Designing a minibinder against a phosphoribosyltransferase domain-containing protein

A helical proline, with an arginine just before it and another a turn later, marks this site on a phosphoribosyltransferase domain-containing protein from unclassified Acidobacteriota. The binder has 77 residues. All structures and binding outcomes here are computed, not measured.

Target: MKRPIHRCRAIGEYDGALRAIVHALKYDGRRSLARPLAARMREQGAAILSGADAVVPVPLHPSRRRERGFDQAYDLARYLGVPVSAALRRVRPTVPQVSLAAARRHGNVRGAFAATRAATALSGKIIVLVDDVRTTGATLDACARALEESGVREVRALTAATVVTRPR

Starting binder: SLEVLRREKDKFLKDLGEYIERHSVGIKPLKNIYNFVAGVAPEDFREVVRVFISDLRKQGLYFQASVLKKIFQRAVN

A model of the two together, with the target as the first chain:
Amino acid sequence: MKRPIHRCRAIGEYDGALRAIVHALKYDGRRSLARPLAARMREQGAAILSGADAVVPVPLHPSRRRERGFDQAYDLARYLGVPVSAALRRVRPTVPQVSLAAARRHGNVRGAFAATRAATALSGKIIVLVDDVRTTGATLDACARALEESGVREVRALTAATVVTRPR
Amino acid sequence: SLEVLRREKDKFLKDLGEYIERHSVGIKPLKNIYNFVAGVAPEDFREVVRVFISDLRKQGLYFQASVLKKIFQRAVN
């Protein structure tokens, strides 16, 4: 299988100061932190954002959105200085919960995302997927594959953090 | 005002930078915070620093939290 994402960047490892800010945004309801975090993403990800036609936030699972009351990837995306497109939606799981847990553990999230009507405007365009934390990249890959049929020219990705793969 | 917040951020970074320069024990968390705050716009400065003070306390780094809080309080007065 070909790589669906041409260029991908995180502004740093998910530790120290970056972890503190991301954690406060995600779990402490500190939505105002999206602006300073996105400013760092815009600065460090300038090469990723350069020439992009749209940013596409990775959609939050509906249960997490209901629990939090907001979508952190959307909040980040709106501060990046590139038009935001809600081109992706989360597909309701059609597999049993145990199968879904195994898929997540092995990075298999294929089919978890679908293009929306907004994606029809992205044909021939350069887009940047936006999320807060990248682990294996499986979520970003699934999002990129969901947009393939819309005829996007190039898919890039920008996240606030990446998880370091080290022995625990 | 934005002018006030800019002055506060500049004073905070100056004082924290001087502390980091003069000390060698337990300084890495403060250096990481310095580097992050340097890239933060003045209107977000106060909230970001408050998050870091809280996080240092959650980590049990009470001395560093006290230092950061003192520097912050002096900058926003």
């Amino acid at each position: 299988m070909k790589r669906p994402i041409h260029r991908c960047r995180a502004i740093g490892e998910y530790d120290g100061a970056l972890r503190a800010i991301v954690h406060a945004l995600k779990y402490d309801g500190r939505r105002s932190l999206a602006r300073p975090l996105a400013a760092r993403m815009r600065e460090q990800g300038a090469a990723i954002l350069s020439g992009a036609d749209a940013v596409v936030p990775v959609p939050l699972h509906p249960s997490r959105r209901r629990e939090r009351g907001f979508d952190q990837a959307y909040d980040l995306a709106r501060y990046l200085g590139v038009p935001v497109s809600a081109a992706l939606r989360r597909v309701r799981p059609t597999v049993p919960q145990v199968s879904l847990a195994a898929a997540r553990r092995h990075g298999n999230v294929r089919g978890a995302f679908a293009a929306t009507r907004a994606a029809t405007a992205l044909s021939g365009k350069i887009i940047v997927l936006v999320d807060d934390v990248r682990t294996t990249g499986a979520t970003l890959d699934a999002c990129a594959r969901a947009l393939e049929e819309s005829g996007v020219r190039e898919v890039r990705a920008l996240t606030a953090a990446t998880v370091v793969t080290r022995p625990r | 005002s934005l002018e006030v917040l800019r002055r506060e951020k500049d004073k905070f970074l100056k004082d924290l930078g001087e502390y980091i320069e003069r000390h060698s024990v337990g300084i890495k968390p403060l250096k990481n915070i310095y580097n992050f705050v340097a890239g933060v716009a003045p209107e977000d400065f106060r909230e970001v620093v408050r998050v870091f003070i809280s996080d240092l306390r959650k980590q049990g780094l009470y001395f560093q939290a006290s230092v950061l809080k003192k520097i912050f309080q002096r900058a926003v007065n």

Each trial makes substitutions in the parent, the best design so far.

Trial 1. Problem: What do D44W and E47M, both in the binder's helix 3, do? Solution: They are predicted to destabilize the complex severely. In the parent, Asp44 forms a salt bridge with target Arg35, while Glu47 forms one with target Arg30 and hydrogen bonds to target Ser32. The variant has no reliable pose, plausibly because neither replacement can pair with an arginine's charge.

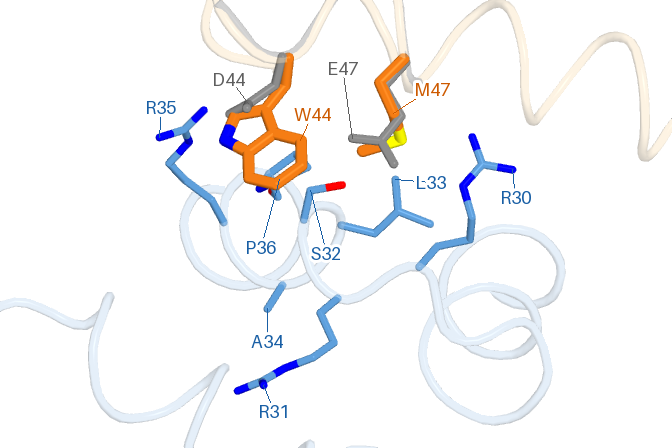
D44W and E47M overlaid on the parent's pose near target Arg30 and Arg35, with old side chains gray, new ones orange and target residues blue. Only one of the repeated predictions is pictured each time, with dashes for its possible hydrogen bonds; only those that persist from model to model count as bonds in the text.

Trial 2. Problem: How do E47K and K58F, in helix 3, fare? Solution: The variant is a much poorer predicted binder and cannot be placed confidently. Lys47 would put a positive charge beside target Arg30, and Phe58 cannot keep the salt bridge to target Asp28. Either could contribute.

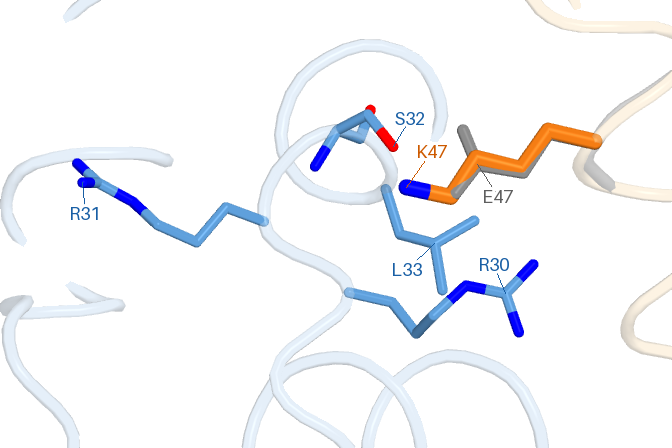
E47K overlaid on the parent's pose near target Arg30 and Ser32.

Trial 3. Problem: What follows from F52W and D55W in helix 3? Solution: A poorer predicted binder results. Trp52 keeps target Ala17 and Ile21 but loses Ala20. Trp55 still covers Ala20 and adds a hydrogen bond to the target's Gly16 backbone, while binder Phe36 loses its backbone hydrogen bond with target Arg40. Two indole rings may be too bulky here.

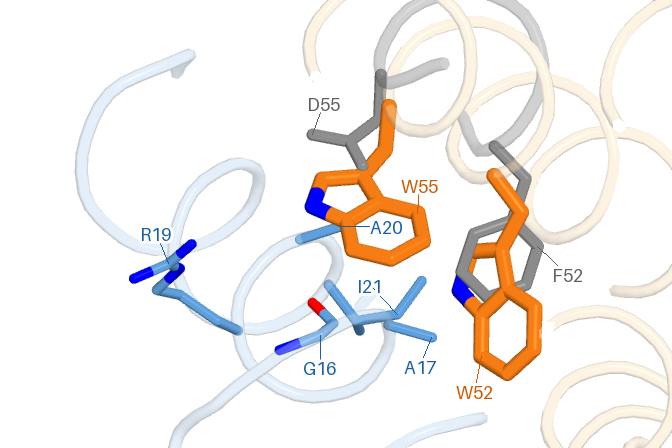
F52W and D55W beside target Gly16, Ala17, Ala20 and Ile21.

Trial 4. Problem: How do P29E in helix 2 and V40I in the following loop compare with the parent? Solution: They are predicted to stabilize the complex greatly, and this becomes the parent. Ile40 retains valine's contact with target Pro36 and also reaches target Arg40. Binder Phe36 gains target Leu37, though its backbone hydrogen bond and binder Lys58's salt bridge lapse. Fuller nonpolar packing is a likely explanation, but Glu29, without steady contact, could help indirectly.

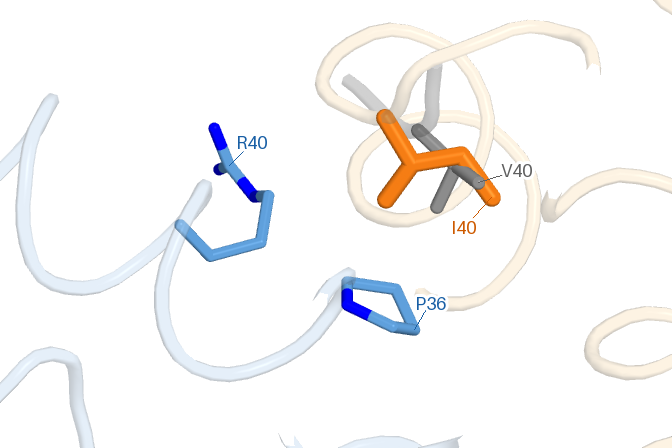
V40I beside target Pro36 and Arg40.

Trial 5. Problem: What is the effect of D44R and Q59M in helix 3? Solution: The pair is predicted to destabilize the complex sharply, and no dependable pose emerges. Gln59 only grazes target Arg19, so suspicion falls on Arg44, which would replace attraction to target Arg35 with repulsion.

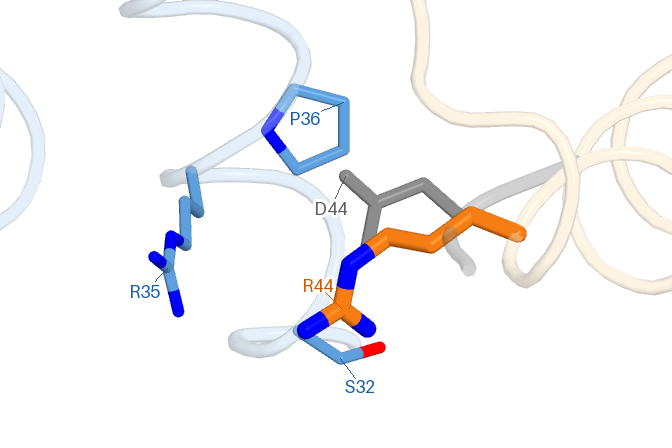
D44R near target Arg35 and Pro36.

Trial 6. Problem: How does the binder fare with N35W in helix 2 and E47H in helix 3? Solution: It is a poorer predicted binder. Trp35 adds packing against target Leu18 and Arg40. His47 keeps the hydrogen bond to target Ser32 but loses Arg30, a loss that may outweigh the added packing.

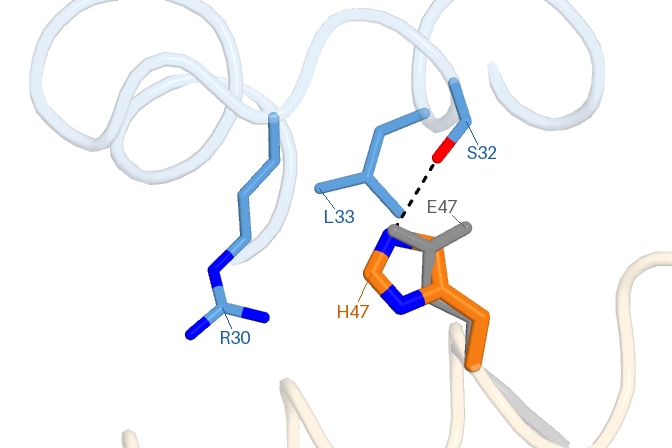
E47H beside target Arg30, Ser32 and Leu33.

Trial 7. Problem: What do I33F, I40A, E47Y and Q59E do together? Solution: They are predicted to destabilize the complex. The small Ala40 scarcely reaches target Pro36, and Tyr47 gives up the salt bridge for a hydrogen bond to the target's Ala20 backbone. The binder shifts, with Asp44 leaving target Arg35 for Arg30. Phe33 and Glu59 make no lasting contact, and no single cause can be separated.

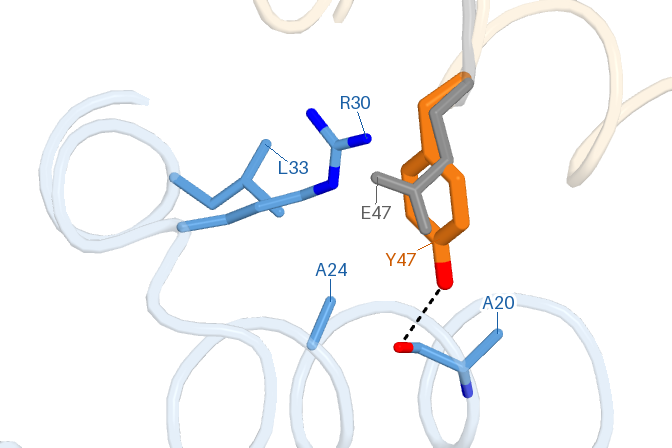
E47Y near target Ala20, Ala24 and Arg30, with the parent overlaid on the variant's pose.

Trial 8. Problem: What happens with I40W in the loop and V48W in helix 3? Solution: The result is a far poorer predicted binder. Both rings keep target Pro36 and touch more besides, Trp40 adding Leu37 and Trp48 adding Ile21 and Leu33. Binder Phe36, however, trades target Leu37 and Arg40 for Ala17 and Leu18, which suggests that crowding displaces it.

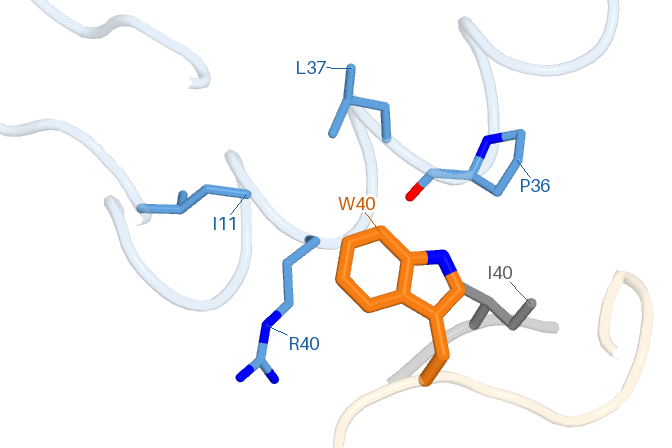
I40W beside target Pro36, Leu37 and Arg40.

Trial 9. Problem: How do F52Y and Q59Y, in helix 3, fare? Solution: They give a poorer predicted binder. Tyr52 preserves phenylalanine's packing and hydrogen bonds to the target's Ala17 backbone, while Tyr59 hydrogen bonds to target Arg19. These gains do not explain the outcome, although burying a hydroxyl can be costly.

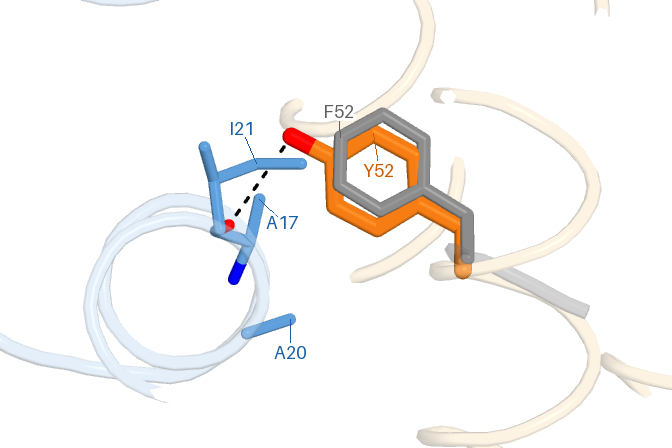
F52Y beside target Ala17, Ala20 and Ile21.

Trial 10. Problem: What comes of E43Y and D55L in helix 3? Solution: They are predicted to destabilize the complex strongly. Tyr43 rests against target Arg35, which Glu43 only brushes. Leu55 keeps target Ala20 but loses the salt bridge that Asp55 makes with target Arg19 in this parent. Removing two acids near arginines may be the cost.

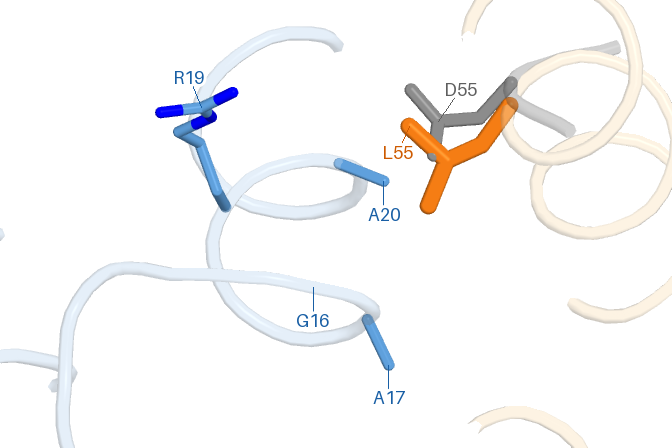
D55L beside target Arg19 and Ala20.

Trial 11. Problem: What do the neighboring substitutions E43K and D44I do? Solution: This is a much poorer predicted binder, with no trustworthy pose. Isoleucine could cover target Pro36 but cannot pair with Arg35 as Asp44 does, and Lys43 adds positive charge nearby. The missing aspartate is the likelier culprit.

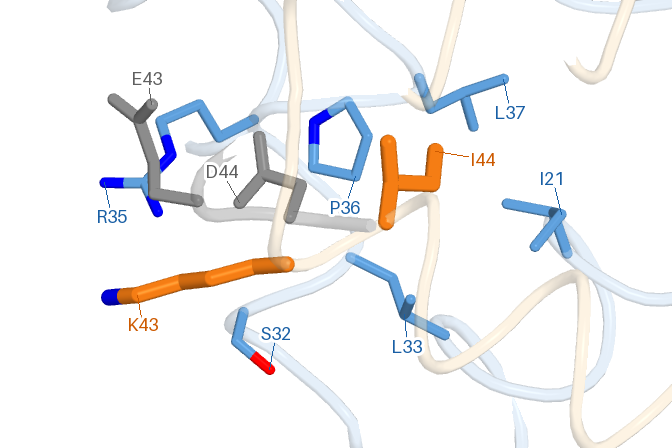
D44I and E43K overlaid on the parent's pose near target Arg35 and Pro36.

Trial 12. Problem: How do N32R and N35D in helix 2, with E43I and E47N in helix 3, compare? Solution: Predicted binding is about unchanged, and the parent stays. Asn47 loses the salt bridge but hydrogen bonds to both target Arg30 and Ser32, while Arg32 gains a salt bridge to target Asp15. Gains and losses may cancel. Positions 35 and 43 remain marginal.

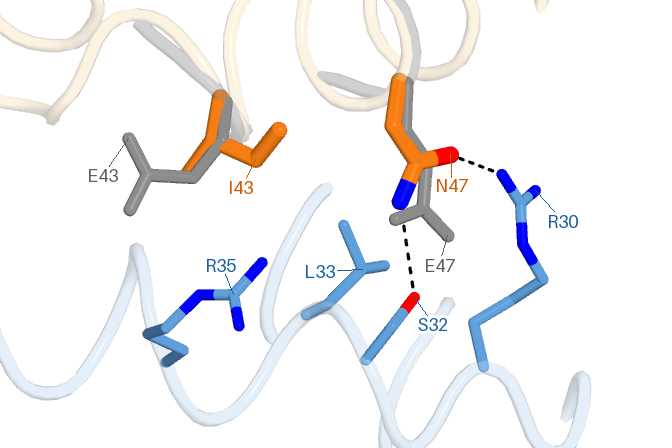
E47N and E43I beside target Arg30, Ser32 and Arg35.

Trial 13. Problem: What follows from N32I in helix 2 and D55M in helix 3? Solution: A large destabilization of the complex is predicted. Ile32, like asparagine, hardly meets target Ala17. Met55 lies against target Ala17 and Ala20 without the Arg19 salt bridge, the pose moves, and binder Phe52 loses Ala20. The longer side chain may intrude on phenylalanine's space.

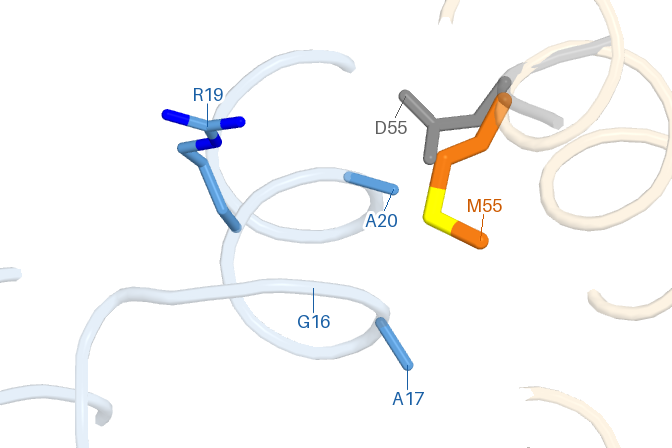
D55M beside target Ala17, Arg19 and Ala20.

Trial 14. Problem: How do N32S in helix 2 and V76I in helix 4 fare? Solution: The variant is a better predicted binder and becomes the parent. Ser32 turns a glancing contact into a hydrogen bond with the target's Ala17 backbone, although binder Val51 loses target Ile21. A small hydroxyl side chain may suit this close approach. Ile76 has no stable target contact, but an indirect contribution is possible.

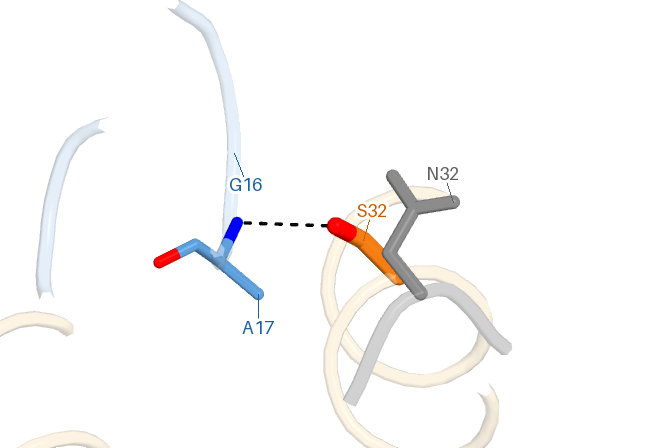
N32S beside target Gly16 and Ala17.

Trial 15. Problem: What do A38R in helix 2 and E43R, R50E and Q59R in helix 3 do? Solution: They are predicted to stabilize the complex and are carried forward. The contacts do not explain why. Arg43 still packs against target Arg35 but replaces this parent's salt bridge with like charge. Arg59 approaches target Arg19, whose salt bridge to binder Asp55 disappears. Arg38 and Glu50 make no consistent target contact.

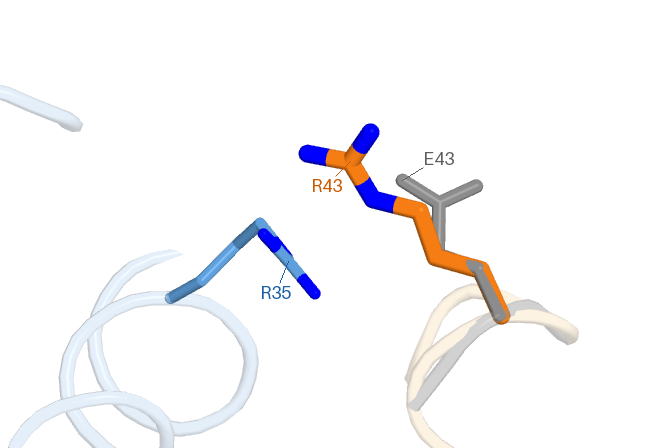
E43R beside target Arg35.

Trial 16. Problem: What is the effect of E29K in helix 2 and D44E in helix 3? Solution: The pair makes a far poorer predicted binder. Lys29 removes a like charge near target Asp15 and just grazes Gly16. Glu44 touches target Arg35 and Pro36 but loses the salt bridge, suggesting that one extra methylene misplaces the carboxylate. Lys29 may share responsibility.

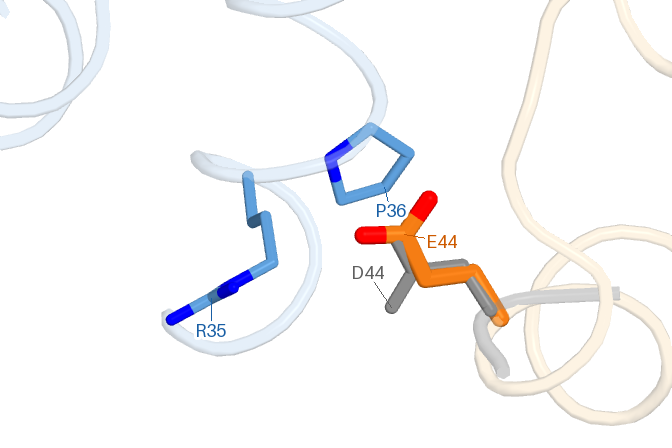
D44E beside target Arg35 and Pro36.

The best design comes from trial 15 and carries P29E, N32S, A38R, V40I, E43R, R50E, Q59R and V76I. It is a far better predicted binder than the start, with a confidently modelled interface.

Final binder: SLEVLRREKDKFLKDLGEYIERHSVGIKELKSIYNFVRGIAPRDFREVVEVFISDLRKRGLYFQASVLKKIFQRAIN

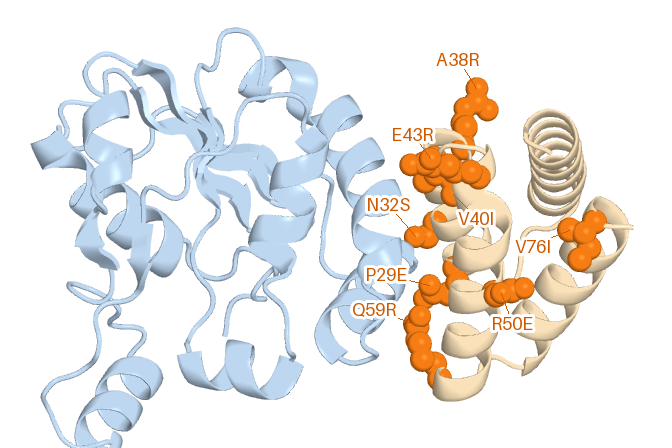
The final complex, with the target pale blue, the binder pale orange and side chains differing from the start as orange spheres.

The predictions favor a nonpolar center with precisely placed polar groups around it. Binder Phe36 and Phe52 cover the target surface around Ala17 and Ile21, Ile40 and Val48 meet target Pro36, and Val51 meets target Leu33. At the edges, binder Asp44 pairs with target Arg35, Glu47 with target Arg30 and Ser32, and Lys58 with target Asp28, while binder Ser32 bonds to the target's Ala17 backbone.

Because substitutions always come in groups, advice on single positions is inference. Aspartate looks most important at binder position 44, where even glutamate appears in a far poorer predicted binder. Position 47 favors glutamate, though asparagine, which also engages both partners, may serve. Position 55 favors aspartate over large nonpolar residues, even though its salt bridge is dispensable. The predictions tolerate arginine at 43 and 59, but argue against positive charge at 44 or 47, alanine at 40, and larger aromatic side chains at 40, 48 or 52.